Student: The target is the addiction module toxin RelE from Gammaproteobacteria: MRVISKKPIREFWERHPEGRPVLEEWFRKVSRLAAVSFPELRQVFRSADYVDGYTLFDVGGNKYRIATVIHYDRQRLYVREVMTHAEYDRNAWRRK

The starting nanobody, numbered sequentially along its chain, is: EVQLVESGGGVVQPGGSLRLSCVASRIIVSDVIMAWYRQTPGNQRDWLATIGWDGDTEYADSVKGRFTVSRDNAKNTVYLQMNSLRPEDTALYYCRDDQNDYWGQGTLVTVSS

Co-folded model of the target and the binder:
Amino acid sequence: MRVISKKPIREFWERHPEGRPVLEEWFRKVSRLAAVSFPELRQVFRSADYVDGYTLFDVGGNKYRIATVIHYDRQRLYVREVMTHAEYDRNAWRRK
Amino acid sequence: EVQLVESGGGVVQPGGSLRLSCVASRIIVSDVIMAWYRQTPGNQRDWLATIGWDGDTEYADSVKGRFTVSRDNAKNTVYLQMNSLRPEDTALYYCRDDQNDYWGQGTLVTVSS
């Protein structure tokens, strides 16, 4: 899938350098993924969840969350927000 | 109820230009992924362009370089600027909230000599 865009991921790991290796691996995995549905995606990302039109990824065990929107027909993944687990629990990303 | 209302369609000569508008109500166009599609009789709706939350845009290869998507947040409106129009661009054009799956009713564009 094409990731739109790498910028929010890069900006996040610049603030959280310890997360860079797992976020880079996530980026590589989704960039190579050709899943055509959420069930198929979940076979690769077993902790992924679908909430209110968002696909949520668990990265680095339970350290980071990435909120995305995925168009499987166009093979596009849109990054809404990259967060720590605590930021996600506060729902800050849904108030924009 | 979410409403998307397209306008600006019409008849234009090949090589001409049109600007389509999509006025949204009960959603905020900058809070969702907005898109343009088109449909010819007997075919599925084809994706053309997307504008994301931060204003990032993407285009189908068939329209890249000729079409530009933009938005005016103060008017809660998304635009499609169509240049260098071809007879093959003749279609019913739809605005879509691509995140929540709401569609407009469409506006007809006819490119004919």

Tutor: All the structures and outcomes here come from computational prediction, and none has been tested experimentally.

Student: The first step is G52V, in the binder's CDR2. What happens?

Tutor: It is predicted to be advantageous. Glycine makes no steady contact, whereas valine rests against the target's Y78, probably filling space beside the ring. This becomes the parent sequence.

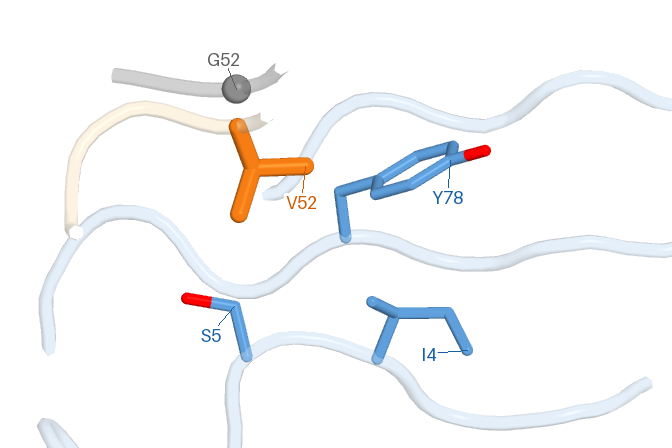
G52V near target I4, S5 and Y78, with the old side chain gray, the new one orange and target residues blue. Here and below, any dashes link polar atoms that lie close in one sampled model; the text goes by what most predictions agree on, which may be fewer bonds.

Student: What about D98Y, in CDR3?

Tutor: Predicted affinity is lower. The aspartate forms a salt bridge with target R74 and touches target H71, which it also hydrogen-bonds through the backbone. Tyrosine keeps only the packing on H71, the pose shifts, and binder Y37 loses its hydrogen bond to R74. We keep D98.

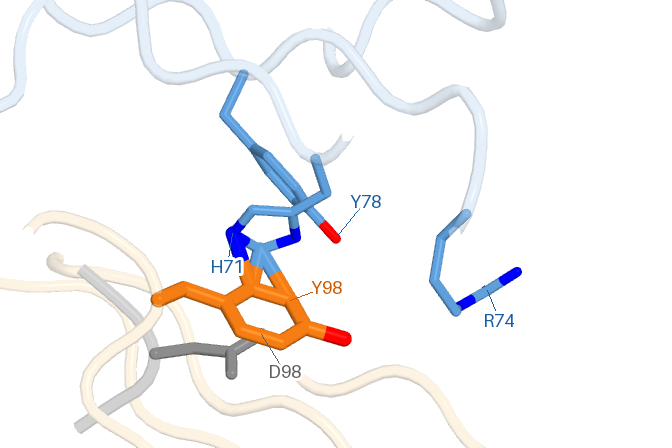
D98Y with target H71, R74 and Y78.

Student: And V52I?

Tutor: Predicted affinity is essentially unchanged. Isoleucine still leans on target Y78, and its extra carbon reaches target S5 without evident benefit. Valine stays.

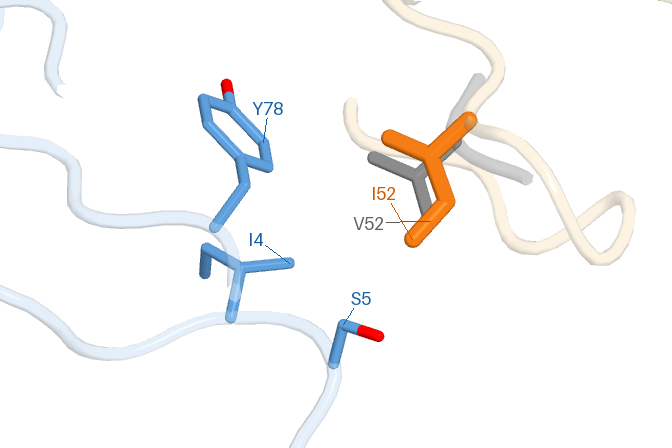
V52I with target I4, S5 and Y78.

Student: How does I33L, in CDR1, fare?

Tutor: This substitution is predicted to be advantageous, and it joins the parent sequence. Both isomers lie against target V69 and Y78, so the contacts offer no clear explanation, though leucine's shape may fit better. Elsewhere, binder T50 gains a hydrogen bond to target R74, while binder E58 loses its salt bridge to target R2.

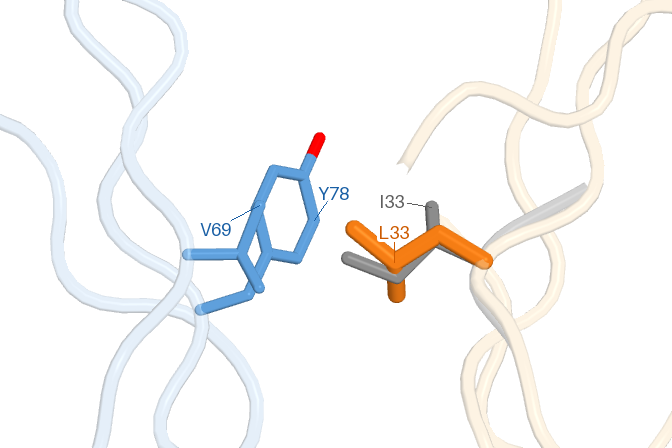
I33L with target V69 and Y78.

Student: What does D98Y do now that L33 is present?

Tutor: Again it is predicted to be damaging. Tyrosine touches target H71 and finds a hydrogen bond to target D73, but the salt bridge to target R74 is gone. The pose moves, and binder Y37 and T50 both lose their hydrogen bonds to that arginine.

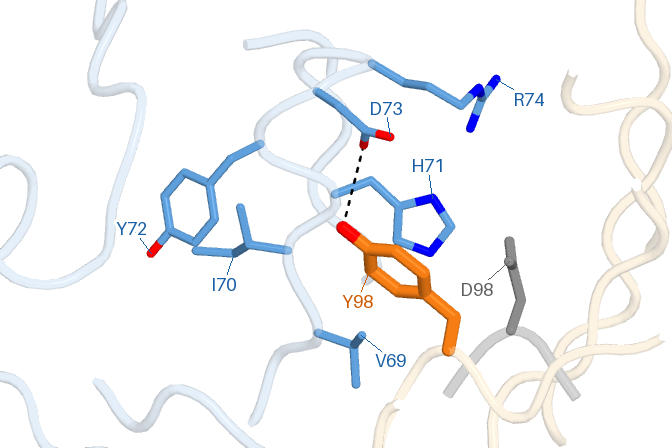
D98Y with target V69, I70, H71, Y72, D73 and R74.

Student: Next door in CDR3, what about Q99L?

Tutor: Predicted affinity falls. Glutamine hydrogen-bonds to target Y54 and touches target V69, whereas leucine only rests against Y54. Binder D98 also loses its backbone hydrogen bond to target H71. New hydrogen bonds elsewhere apparently don't compensate, so Q99 stays.

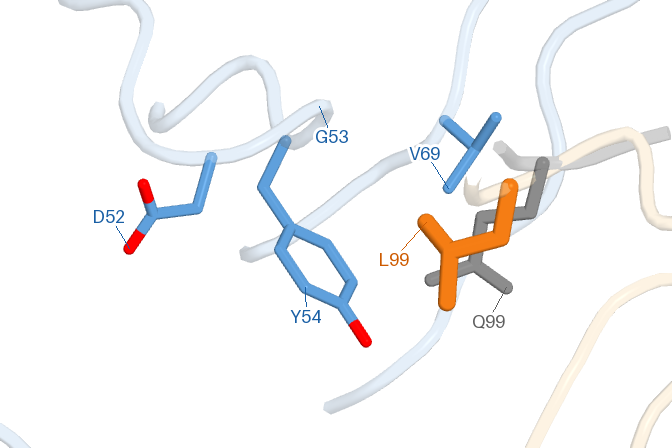
Q99L with target D52, G53, Y54 and V69.

Student: And D98L?

Tutor: That is predicted to be severely damaging. Leucine still touches target H71, but the backbone hydrogen bond is lost, and a hydrocarbon side chain cannot pair with target R74. The bonds from binder Y37 and T50 to R74 disappear too.

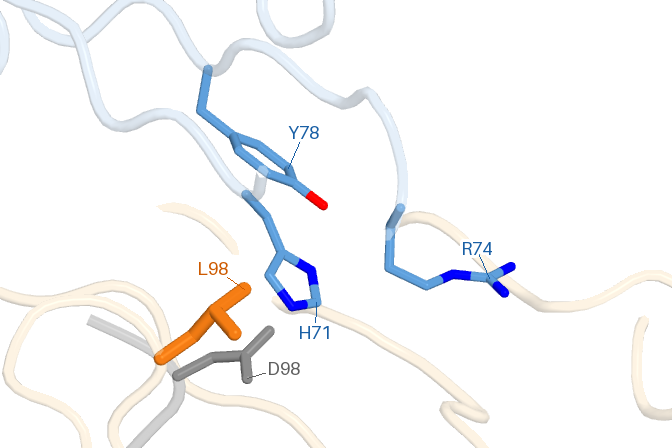
D98L with target H71, R74 and Y78.

Student: What comes of D98N?

Tutor: Predicted affinity is much lower here too. Asparagine has nearly the shape of aspartate and keeps both contacts with target H71, yet the salt bridge to target R74 goes, along with binder T50's bond to it. This points to the negative charge as what matters, although the contacts don't show why tyrosine costs less. D98 remains.

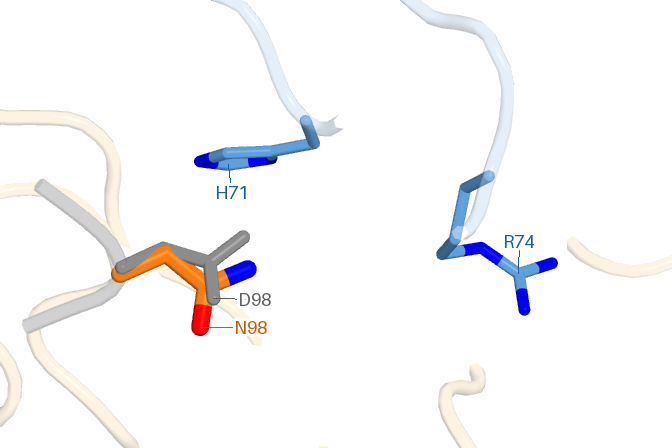
D98N with target H71 and R74.

Student: Back in CDR2, how does W53L do?

Tutor: It is predicted to be highly damaging. The tryptophan spreads across target V69, Y78, V79 and R80, and with leucine the model cannot place the binder reliably. The broad ring probably anchors the interface in a way a smaller side chain cannot, so it stays.

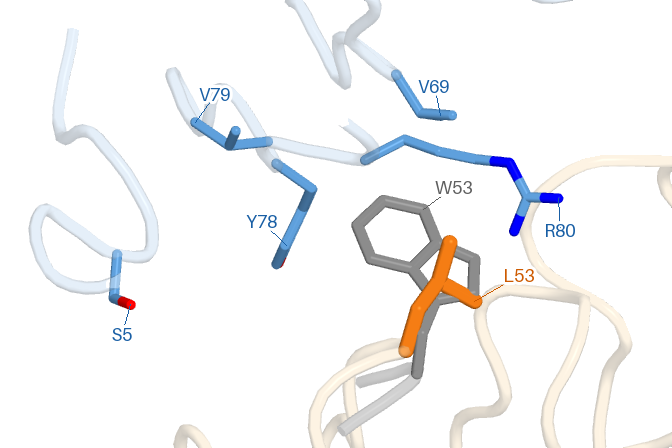
W53L with target S5, V69, Y78, V79 and R80.

Student: What about R96Q, at the start of CDR3?

Tutor: Predicted affinity goes down, so we keep R96. The arginine only grazes target H71, glutamine makes no lasting contact, and binder D98 even gains a hydrogen bond to H71. The contacts don't account for this result.

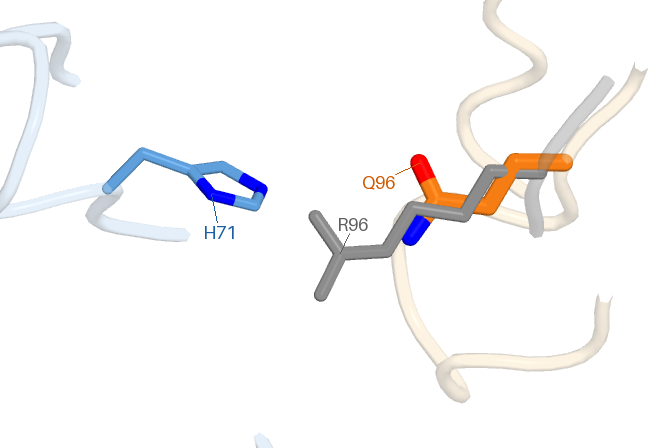
R96Q with target H71.

Student: And V52F?

Tutor: The substitution is predicted to be damaging. Phenylalanine keeps valine's contact with target Y78 and reaches target I4, but binder T50 loses its contacts with target R74 and Y78, and binder E58 leaves I4. The ring seems to crowd its neighbours where valine and isoleucine fit. We retain V52.

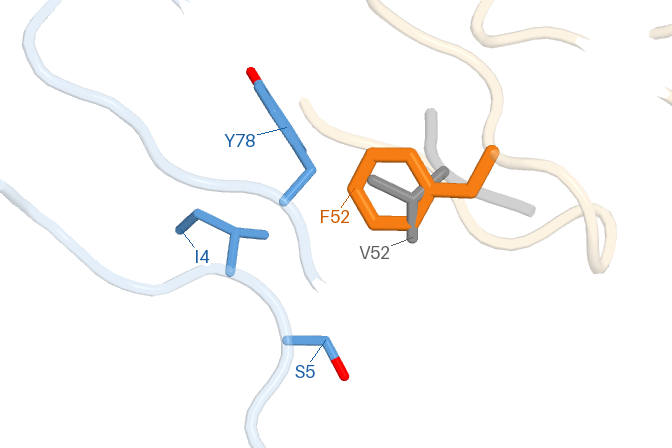
V52F with target I4, S5 and Y78.

Student: What happens with E58D, in CDR2?

Tutor: Predicted affinity is higher, and D58 enters the parent sequence. Aspartate keeps glutamate's salt bridge to target R76, its hydrogen bond to target Y78 and its packing on target I4 and R76, and adds packing on Y78. Binder W47 now touches R76, and binder Y59 makes a backbone hydrogen bond with it. The shorter acid may let the surfaces sit closer.

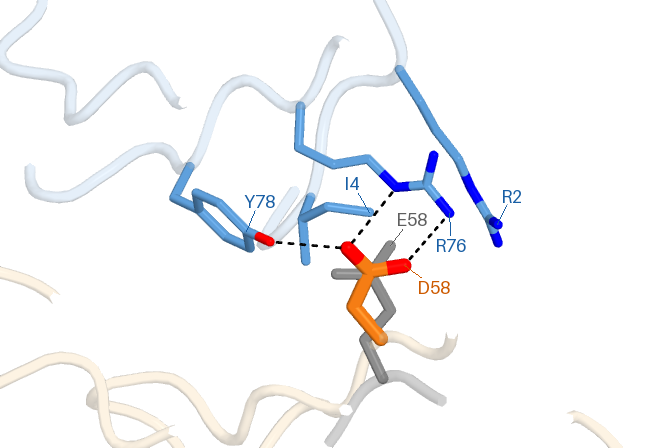
E58D with target R2, I4, R76 and Y78.

Student: Staying in CDR2, what about T50A?

Tutor: It is predicted to be tolerated, with no real change. Alanine still touches target Y78 but gives up threonine's hydrogen bond to target R74, suggesting that this bond is dispensable. With nothing gained, T50 stays.

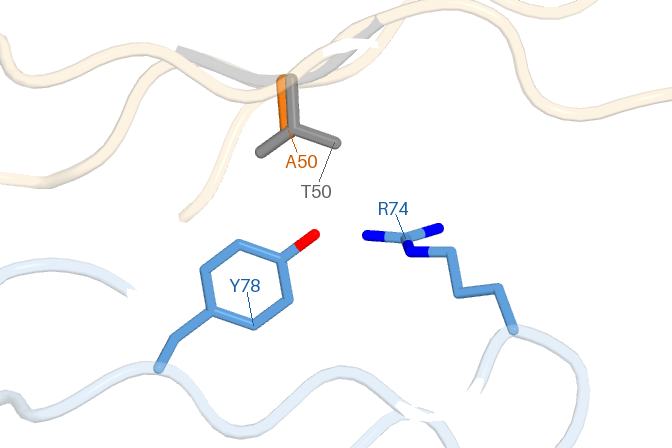
T50A with target R74 and Y78.

Student: And T50Y?

Tutor: Predicted affinity drops sharply. Tyrosine keeps threonine's contacts with target R74 and Y78 and adds packing and a hydrogen bond at target H71. However, binder L33 comes away from target V69 and Y78, and binder D98 loses its backbone bond to H71. The bulky ring probably makes its contacts at their expense, so it is dropped.

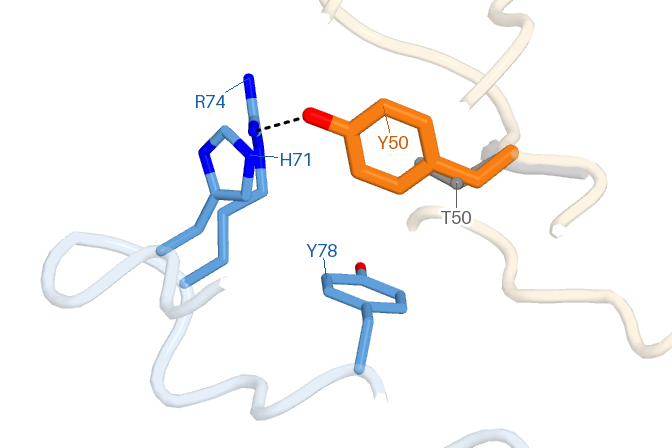
T50Y with target H71, R74 and Y78.

Student: How does D58G turn out?

Tutor: It is predicted to be very damaging. Glycine has no side chain to supply the salt bridge to target R76 or the contacts with target I4 and Y78, and no dependable binding arrangement emerges. D58 looks like another anchor, and we keep it.

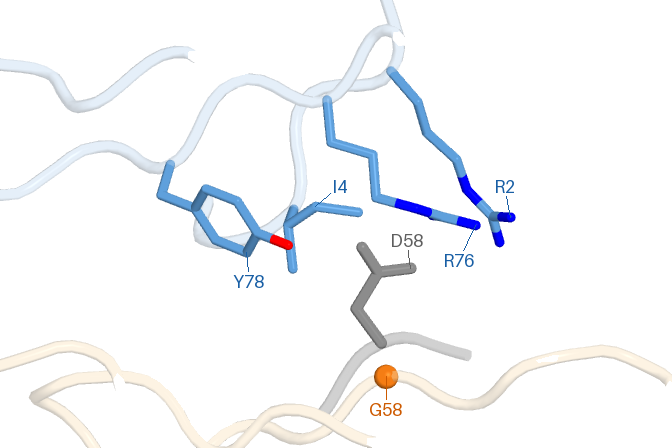
D58G with target R2, I4, R76 and Y78.

Student: What about N100R, in CDR3?

Tutor: This one is predicted to be tolerated, leaving things about level. Neither side chain touches the target consistently, which probably explains the indifference. The parent sequence keeps N100.

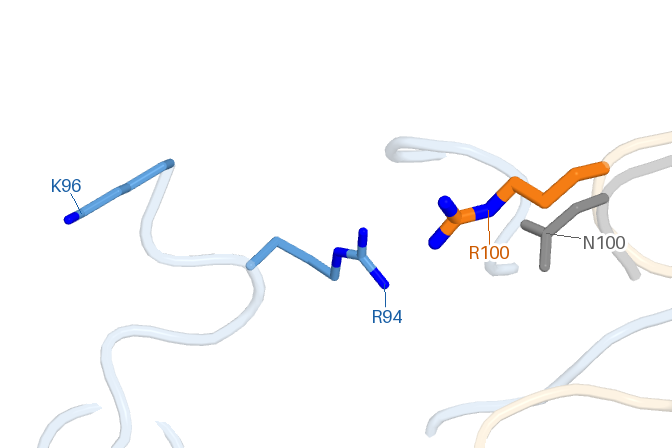
N100R with target R94 and K96.

Student: Returning to CDR1, what does L33N do?

Tutor: It lowers predicted affinity. Leucine sits against target V69 and Y78, while asparagine merely brushes them. A shorter, polar side chain seems a poor match for this hydrophobic patch.

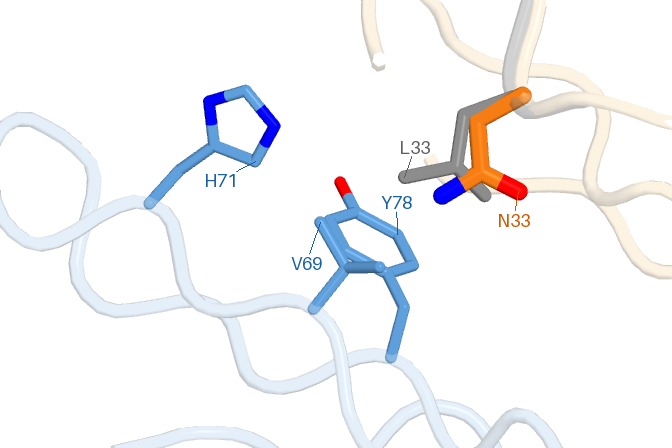
L33N with target V69, H71 and Y78.

Student: And L33R?

Tutor: Predicted affinity is far lower. Arginine does reach target V69 and Y78, and it hydrogen-bonds to target H71. But binder D98 loses its hold on H71, and binder Q99 loses its bond to target Y54. The long, charged side chain appears to disturb CDR3, so leucine stays.

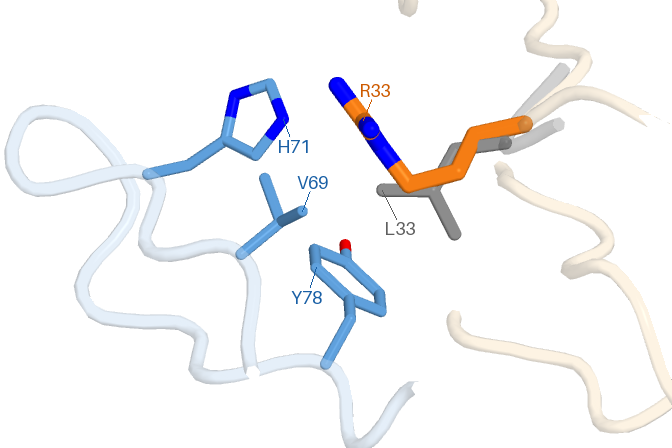
L33R with target V69, H71 and Y78.

Student: What about D54Q, in the binder's CDR2?

Tutor: It is predicted to be advantageous and is carried forward. Aspartate only skims target S5, K7 and P8, whereas glutamine hydrogen-bonds to the target backbone at V79 and R80. Its extra length and its amide, which can both donate and accept hydrogen bonds, plausibly suit that strand. Binder D56 also gains a hydrogen bond to target S5.

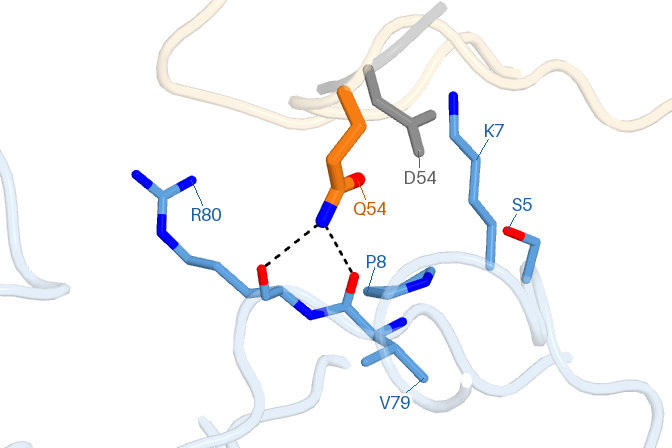
D54Q with target S5, K7, P8, V79 and R80.

Student: Which design is best overall?

Tutor: The one combining G52V, I33L, E58D and D54Q. It has a confidently modelled interface and is predicted to be far better than the start: EVQLVESGGGVVQPGGSLRLSCVASRIIVSDVLMAWYRQTPGNQRDWLATIVWQGDTDYADSVKGRFTVSRDNAKNTVYLQMNSLRPEDTALYYCRDDQNDYWGQGTLVTVSS

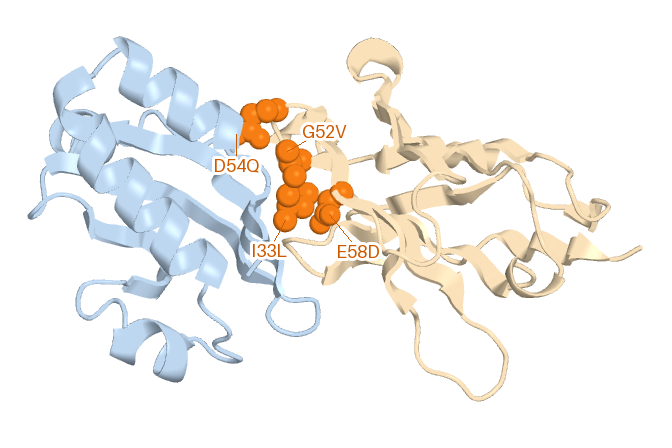
The final complex, with the target pale blue, the binder pale orange and side chains that differ from the start as orange spheres.

Student: So what does this target want from a binder?

Tutor: The predictions favor hydrophobic cover over target V69 and Y78, with acids meeting the arginines nearby. On the binder, that means tryptophan at 53, leucine at 33, valine or isoleucine at 52, and a small residue such as threonine or alanine at 50. Aspartate at 98 pairs with target R74, and aspartate at 58, preferred over glutamate, pairs with target R76. Glutamines at binder positions 54 and 99 supply hydrogen bonds, to the target's V79–R80 backbone and its Y54 respectively. Binder R96 is favored for unclear reasons, while position 100 seems to matter little.

The predictions argue against removing either of those acids, shrinking binder W53, putting polar or charged side chains at 33, or swapping Q99 for leucine. They also disfavor aromatic rings at 50 and 52, where added contacts come with the loss of their neighbours' contacts.